Nanobody edits at the acidic face of an HMA domain

The binder covered an acidic surface made of β-strands, the neighbouring helix and their connecting loops. The target was an HMA domain-containing protein from an endosymbiont of Galathealinum brachiosum. All structures and outcomes here were predicted by computer, and none was tested experimentally.

Target sequence: MSEQHYFRINGLNDESCVLKIEKALQAKSGVESFEIDFESEMAFIKSELSAEEISRVIDKEGYNAILIPE

Starting nanobody: QVQLVESGGGSVQAGGSLRLSCAASGQTDSVAAMGWFRQAPGKEREGVAALGRFTGKTYYADSVKGRFTVSLDNAKNTVYLQMNSLKPEDTALYYCAAGQFSGYDYLDPEYYDYWGQGTQVTVSA

Co-folded model of the target and the binder:
Amino acid sequence: MSEQHYFRINGLNDESCVLKIEKALQAKSGVESFEIDFESEMAFIKSELSAEEISRVIDKEGYNAILIPE
Amino acid sequence: QVQLVESGGGSVQAGGSLRLSCAASGQTDSVAAMGWFRQAPGKEREGVAALGRFTGKTYYADSVKGRFTVSLDNAKNTVYLQMNSLKPEDTALYYCAAGQFSGYDYLDPEYYDYWGQGTQVTVSA
């Protein structure tokens, strides 16, 4: 069952960082959709994966993903 | 899967206005961005205006800034393009597009997974 999660992403130094995160999330099975905004450093992610699993995907690329409570 | 249906195209004289509509149906929960693209004969498709569904941010090509406005009605899953002060160079087939994955460049057509059939806009001098 897909759920929507909101993250703040630390470590975004330039807009090309968004591309790395996009590619990592698109490659992960179970990620249904996302929007990543460089200026606000936020990510909106709809996925079958848990928030913890999603944050690990982002963290593996060298960034720090912090779940924002609803 | 997402289906997109455009409407509102037509012919107007330069200086006129048109409002395009694009109704989305299907698995619209998975749409992260919606946008408008256009293609004139012999030219590549180009981004015109787009909107991020989470952020609400809008993006415009330089050639349409101040004249076109994109907006979204989430309750109806419908994106609009208000086109004012139309010029002959705005003549093109206008496409609505929706994408599941957005962030880097909302006016890049490669970010969009679903496309409408297009609606013709013709602006006469």
């Amino acid at each position: 069952m897909s759920e929507q999660h909101y993250f703040r992403i630390n470590g975004l130094n330039d807009e090309s960082c968004v591309l790395k995160i996009e590619k990592a999330l698109q490659a992960k099975s179970g990620v249904e959709s996302f929007e990543i905004d460089f200026e606000s450093e936020m990510a909106f992610i709809k996925s079958e994966l848990s928030a913890e699993e999603i944050s690990r995907v982002i963290d593996k690329e060298g960034y720090n993903a912090i779940l924002i409570p609803e | 899967q997402v289906q997109l249906v455009e409407s509102g195209g037509g012919s107007v004289q330069a200086g006129g206005s048109l409002r395009l509509s694009c109704a989305a149906s299907g698995q619209t929960d998975s749409v992260a961005a919606m946008g408008w693209f256009r293609q004139a004969p012999g030219k590549e498709r180009e981004g015109v205006a787009a909107l991020g569904r989470f952020t609400g941010k809008t993006y415009y090509a330089d050639s349409v800034k101040g004249r076109f406005t994109v907006s979204l009605d989430n309750a109806k899953n419908t994106v609009y393009l208000q086109m004012n002060s139309l010029k002959p160079e705005d003549t093109a087939l206008y496409y609505c597009a929706a994408g599941q994955f957005s962030g880097y460049d909302y006016l890049d057509p490669e970010y969009y997974d679903y496309w409408g059939q297009g609606t013709q806009v013709t602006v006469s001098a």

Numbering is sequential along each chain, not by an antibody scheme. Initially, the binder's CDR3 paired its backbone with target Phe34 and Ile36 and reached the helix at Glu15 and Glu22. CDR2 gathered around target Glu35, and CDR1 lay near Glu32 and Lys46. Each step edited the template, meaning the best design so far.

Step 1. Phenylalanine 54 to aspartate, threonine 55 to histidine, tyrosine 106 to leucine and tyrosine 111 to glutamate together greatly weakened predicted binding. The variant could not be placed reliably. The old residues had hydrogen-bonded to target Glu35 or, for Tyr111, Glu22. New acids beside those glutamates may have been repelled, though no edit was isolated.

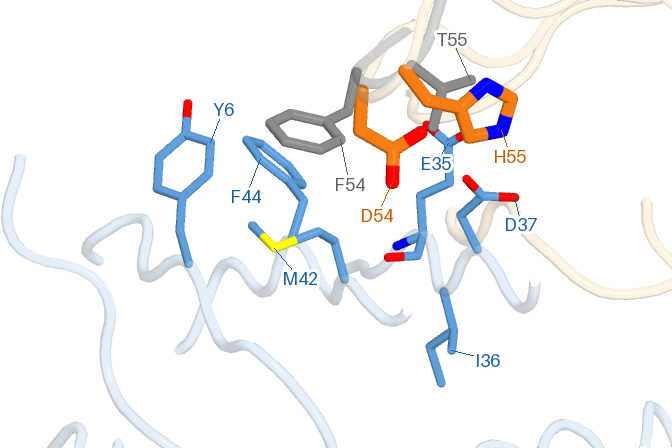
Phenylalanine 54 to aspartate and threonine 55 to histidine, overlaid on the earlier pose near target Glu35 and Phe44, with old side chains gray, new ones orange and target residues blue. Only one of the repeated predictions is pictured each time, with dashes for its possible hydrogen bonds; some don't hold up in repeat predictions, and the text doesn't count them.

Step 2. With serine 30 to glycine, engagement with the target likely remained steady. This CDR1 serine had rested against target Glu32, whereas glycine only grazed Glu32 and Ser33. That packing apparently mattered little, and the template stayed.

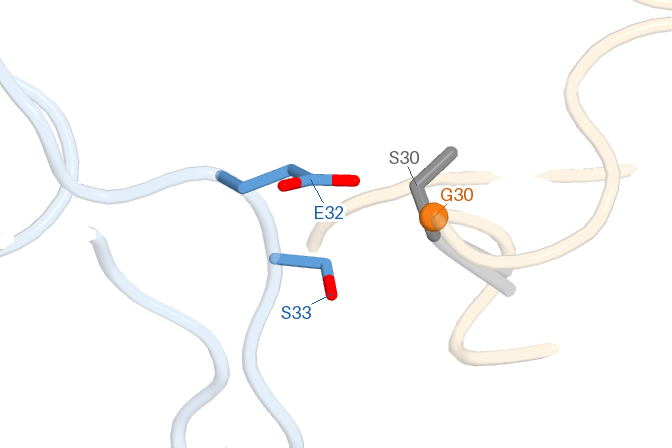
Serine 30 to glycine near target Glu32 and Ser33.

Step 3. Carrying serine 30 to threonine, threonine 55 to serine, phenylalanine 101 to proline and serine 102 to lysine, the binder was predicted to bind less readily. Its position was uncertain. Phe101 had covered target Gln26 and Glu32 through Phe34. Proline would remove that ring and might distort the adjacent backbone pairing, but any of the edits could have contributed.

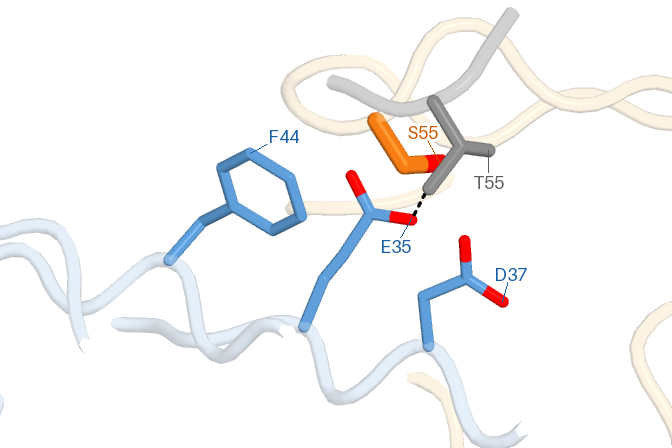
Threonine 55 to serine near target Glu35, Asp37 and Phe44.

Step 4. For phenylalanine 101 to tryptophan with tyrosine 104 to arginine, the predicted interface roughly equalled the template's. Tryptophan kept target Gln26 and Phe34 but left Glu32 and Ser33. Arg104 traded packing on target Glu15 and a backbone hydrogen bond to Glu22 for a salt bridge with Glu22, which binder Tyr111 released. Gains and losses may have cancelled, and neither edit was kept.

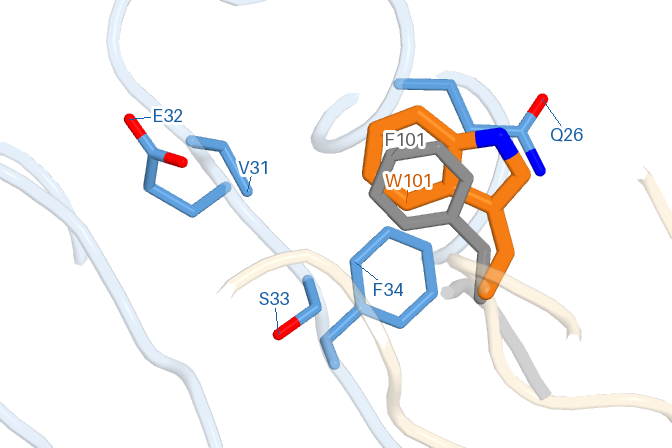
Phenylalanine 101 to tryptophan near target Gln26 and Phe34.

Step 5. Swapping glycine 52 to arginine, tyrosine 104 to glutamate, tyrosine 106 to methionine and tyrosine 111 to tryptophan gave a much weaker predicted binder. No dependable pose emerged. Arginine may have crowded the spot where Gly52 grazed target Glu35, while position 104 brought an acid toward Glu15 and Glu22. The tyrosine hydroxyls at 106 and 111 were also gone.

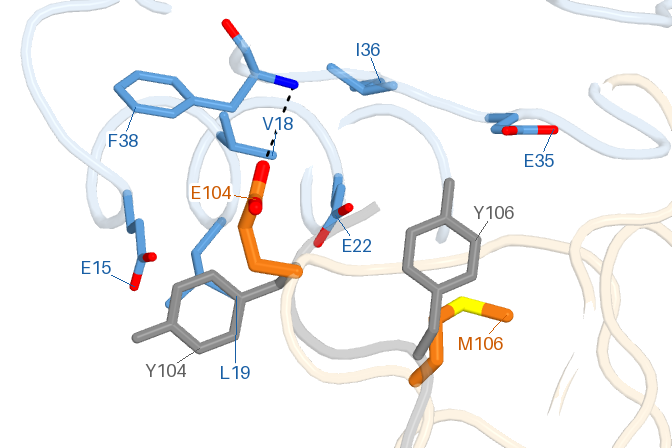
Tyrosine 104 to glutamate and tyrosine 106 to methionine near target Glu15, Glu22 and Glu35.

Step 6. Alanine 32 to asparagine, alone, sharply reduced predicted affinity. This CDR1 alanine had only brushed target Phe34 and Glu35, and the variant had no trustworthy placement. A larger polar side chain may not have fitted so close to the strand.

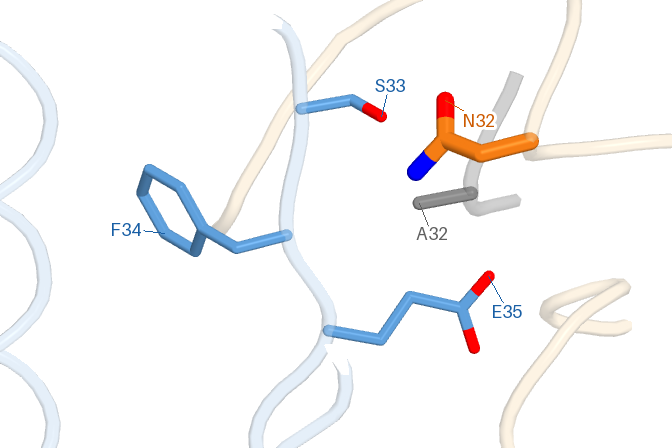
Alanine 32 to asparagine near target Phe34 and Glu35.

Step 7. Serine 102 to leucine in CDR3 greatly strengthened predicted binding. Leucine kept the backbone hydrogen bonds to target Phe34 and Ile36 and added packing on Glu35. Glutamate has a nonpolar stem beneath its charge, and covering it probably reinforced the backbone pairing. This variant became the template.

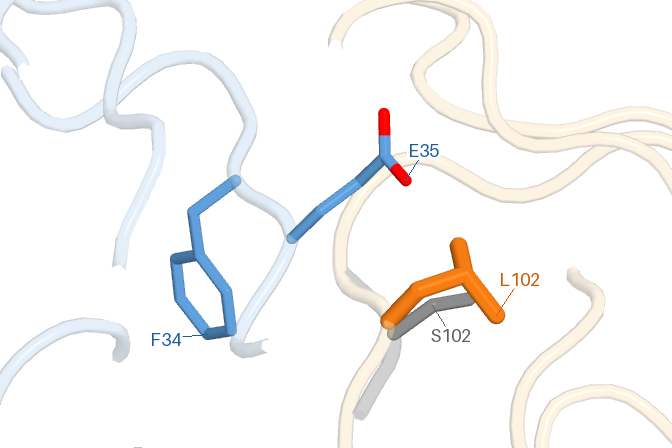
Serine 102 to leucine near target Phe34 and Glu35.

Step 8. With phenylalanine 54 to histidine and glutamine 100 to lysine, engagement was expected to hold steady. Histidine retained target Phe44 and the backbone bond to Glu35, exchanging wider packing for a backbone bond to Tyr6. Lysine lost glutamine's hydrogen bond to the target Glu32 backbone but still paired with Phe34. The template was unchanged.

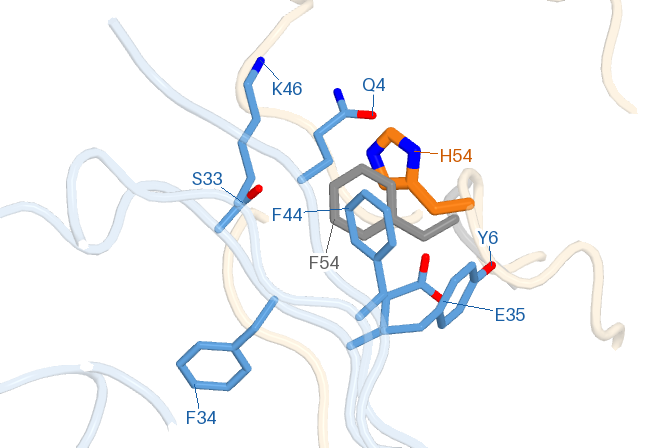
Phenylalanine 54 to histidine near target Tyr6, Glu35 and Phe44.

Step 9. Given glutamine 100 to lysine and leucine 102 to serine, the binder was predicted to bind far less readily. Both positions kept their backbone pairing, and lysine touched target Ser33, but the packing of residue 102 on Glu35 vanished. Since step 8 had tolerated lysine, losing leucine was the likelier cause.

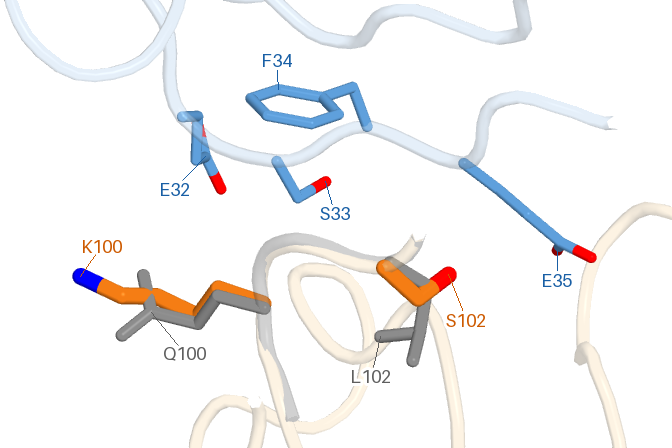
Leucine 102 to serine and glutamine 100 to lysine near target Glu32 through Glu35.

Step 10. For phenylalanine 101 to methionine with leucine 102 to serine, the modelled interface was far poorer than the template's. Methionine held target Gln26 and Phe34 and reached Val31 in place of Glu32 and Ser33. As in step 9, Ser102 no longer packed on target Glu35 and binder Tyr104 left target Val18, again pointing to the missing leucine.

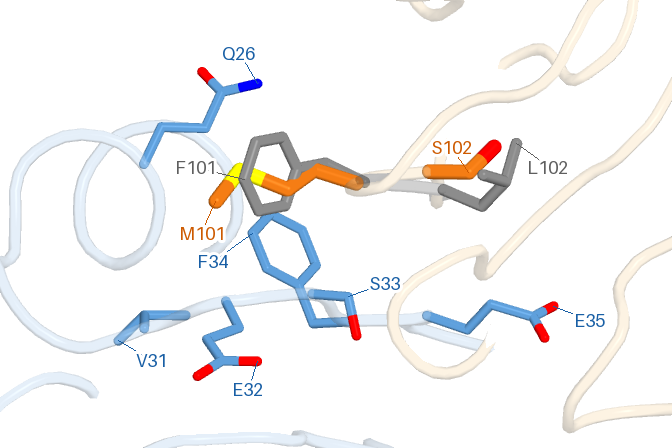
Phenylalanine 101 to methionine and leucine 102 to serine near target Gln26, Phe34 and Glu35.

Step 11. Changing serine 30 to aspartate, phenylalanine 54 to histidine, aspartate 105 to asparagine and tyrosine 106 to arginine yielded a stronger predicted binder. Asp30 formed a salt bridge with target Lys46, despite lying near acidic Glu32. His54 hydrogen-bonded to target Tyr6 and Glu35. Asn105 shed a negative charge and lightly touched target Leu19 and Glu22, while Arg106 left Glu35 for a salt bridge with Glu15. Better charge matching plausibly helped, although binder Lys57 lost its bridges to target Asp37 and Glu39. All four edits entered the template, with no single one credited.

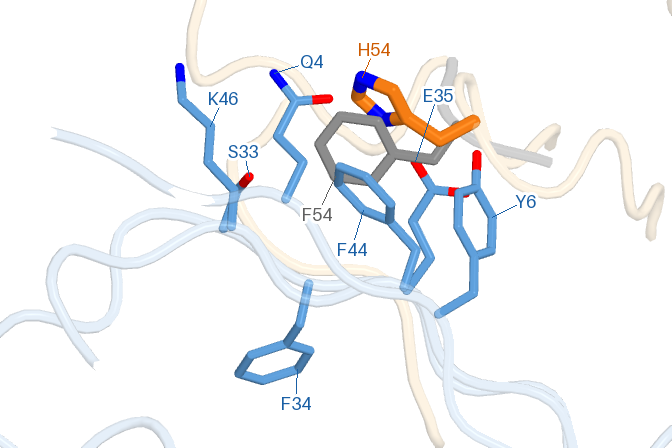
Phenylalanine 54 to histidine near target Tyr6, Glu35 and Phe44.

Step 12. Threonine 55 to serine in CDR2 lowered predicted affinity. Serine preserved the hydrogen bonds to target Glu35 but lost packing on Glu35 and Met42, and binder Ala32 and Arg53 also lost contacts with Glu35. Threonine's methyl group probably helped seat the loop, and restored Lys57 salt bridges did not compensate.

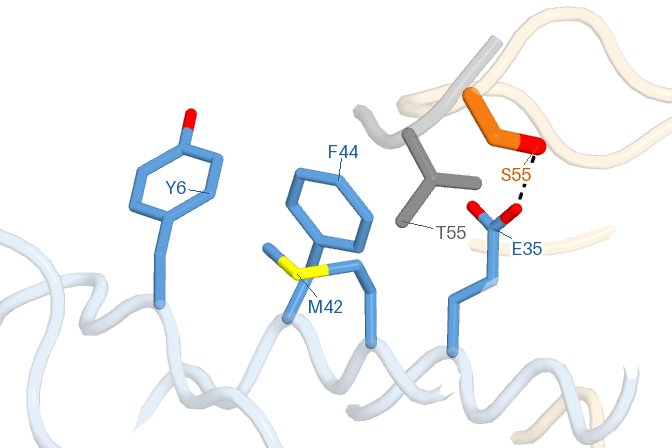
Threonine 55 to serine near target Glu35 and Met42.

Step 13. Glutamine 100 to lysine, by itself, left predicted binding essentially as it was. The side-chain bond to the target Glu32 backbone disappeared, while pairing with Phe34 survived. Lysine found no salt bridge, suggesting that this position worked mainly through its backbone. The edit was not kept.

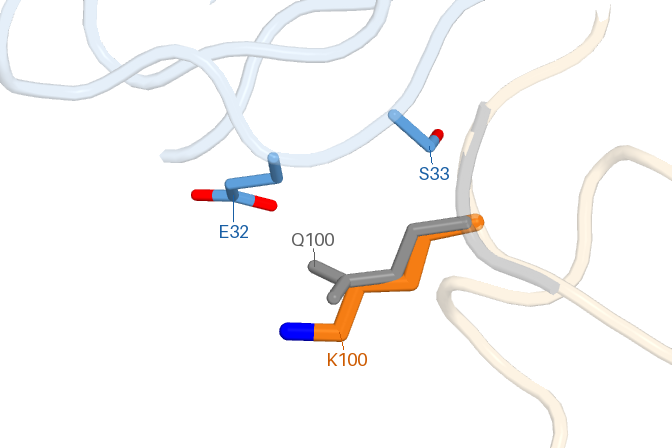
Glutamine 100 to lysine near target Glu32 and Ser33.

Step 14. With threonine 55 to serine and phenylalanine 101 to tyrosine, engagement likely faded sharply. Ser55 again lost its packing, while tyrosine touched target Gln26, Ser33 and Phe34 just as phenylalanine had. The drop exceeded that of step 12, implicating the added hydroxyl, but the contacts did not explain why.

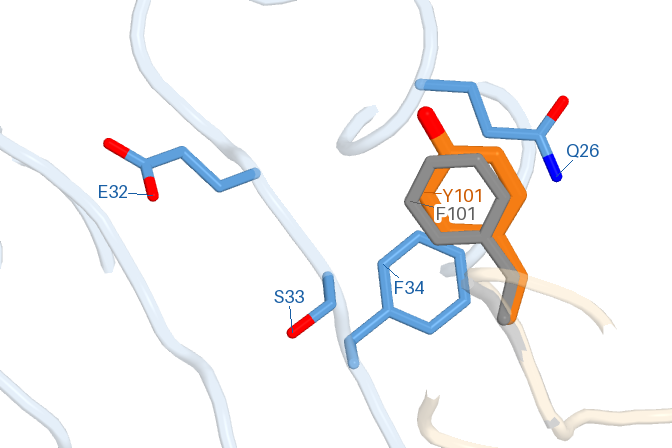
Phenylalanine 101 to tyrosine near target Gln26, Ser33 and Phe34.

Step 15. Bearing glycine 99 to alanine and glutamine 100 to lysine, the binder was predicted to bind more readily. Residue 99 had no lasting target contact before or after, and Lys100 behaved as in step 13. That comparison pointed to alanine, at least alongside lysine, perhaps because it stiffened CDR3. Binder Thr55 gained packing on target Asp37 and Phe44, while His54 lost some hydrogen bonding. Both edits joined the template.

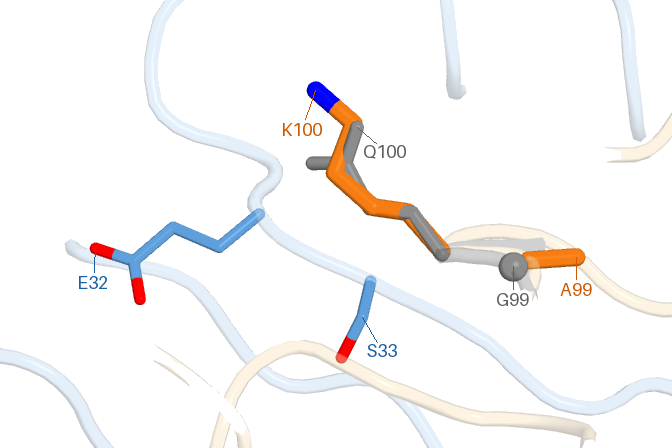
Glutamine 100 to lysine and glycine 99 to alanine near target Glu32 and Ser33.

Step 16. For phenylalanine 101 to glutamate with tyrosine 104 to isoleucine, the computed interface fell far below the template's. Glu101 hydrogen-bonded to target Gln26 but left Glu32 and Ser33. Ile104 reached target Leu19 instead of Phe38, and binder Arg106 shifted from Asp37, Phe38 and Glu39 to Glu15. Losing both rings and adding an acid probably suited this surface poorly.

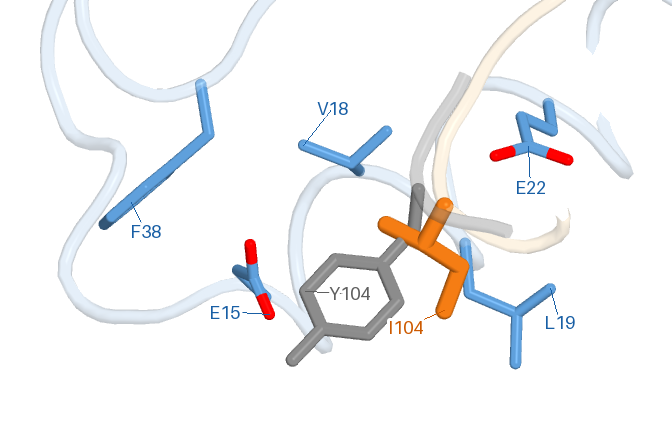
Tyrosine 104 to isoleucine near target Val18, Leu19 and Phe38.

Step 17. Exchanging aspartate 29 to tyrosine, threonine 55 to alanine, leucine 102 to glycine and tyrosine 104 to serine produced a much weaker predicted binder. Tyr29 gained packing on target Lys46. However, Ala55 and Gly102 stopped packing on target Glu35, and Ser104 lost Glu15 and Phe38. Their backbone bonds persisted, suggesting that these needed side-chain support.

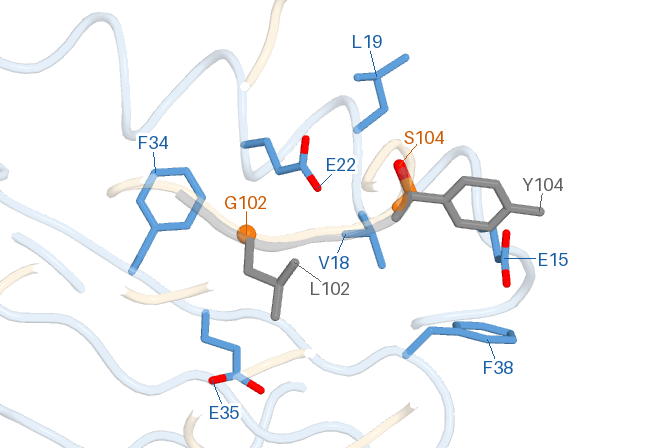
Tyrosine 104 to serine and leucine 102 to glycine near target Glu15, Glu35 and Phe38.

Step 18. Threonine 55 to methionine, lysine 57 to arginine, phenylalanine 101 to methionine and asparagine 105 to tyrosine left predicted affinity about level. Met55 spread onto target Tyr6, Met42 and Ala43 but lacked threonine's side-chain bond to Glu35. Arg57 kept the bridges to target Asp37 and Glu39, Tyr105 engaged Glu15 and Leu19, and Met101 left Glu32 and Ser33. Broader contact brought no net gain, so the template stayed.

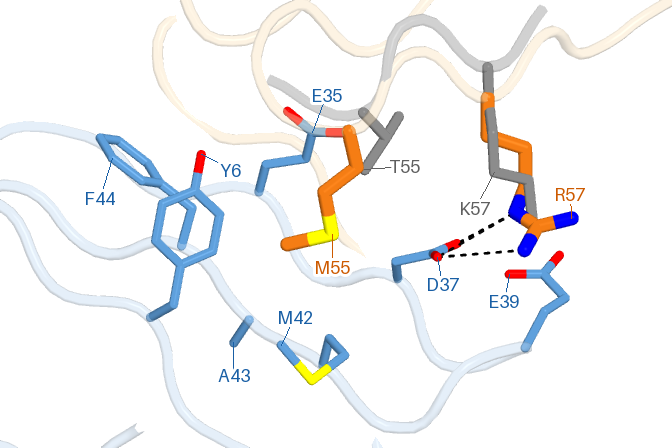
Threonine 55 to methionine and lysine 57 to arginine near target Glu35, Asp37, Glu39 and Met42.

The best design came from step 15 and combined Asp30, His54, Ala99, Lys100, Leu102, Asn105 and Arg106. It had a confidently modelled interface and was predicted to bind far better than the starting nanobody.

Final sequence: QVQLVESGGGSVQAGGSLRLSCAASGQTDDVAAMGWFRQAPGKEREGVAALGRHTGKTYYADSVKGRFTVSLDNAKNTVYLQMNSLKPEDTALYYCAAAKFLGYNRLDPEYYDYWGQGTQVTVSA

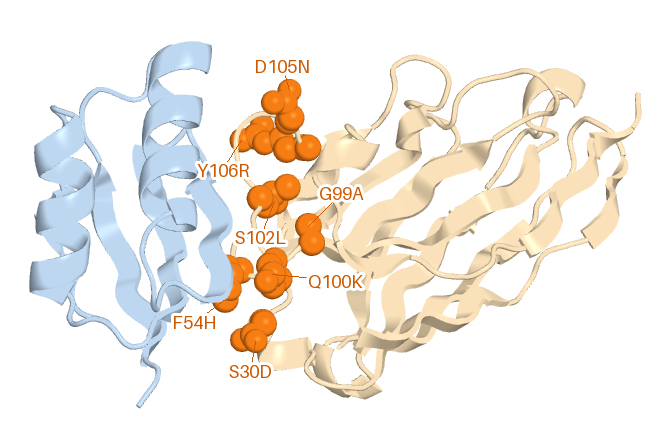
The final complex, with the target pale blue, the binder pale orange and side chains that differ from the start as orange spheres.

The predictions favored a binder that paired its backbone with target Phe34 and Ile36 through positions 100 and 102, and packed closely around Glu35. Leucine at 102 was the clearest preference. Position 55 suited threonine, which offered both hydrogen bonding and packing, and alanine at 99 seemed to help indirectly. Phe101 covered target Gln26 and Phe34, with tryptophan or methionine tolerated in combinations, while Tyr104 covered Val18 and Phe38. Basic residues at 57 and 106 matched target Asp37 and Glu39, and Asp30 matched Lys46, though these were never tested singly.

The predictions argued against serine at 55 or 102, asparagine at 32 and probably tyrosine at 101. On the weaker evidence of combined edits, they also disfavored acids at 54, 101, 104 and 111, which faced an already acidic surface.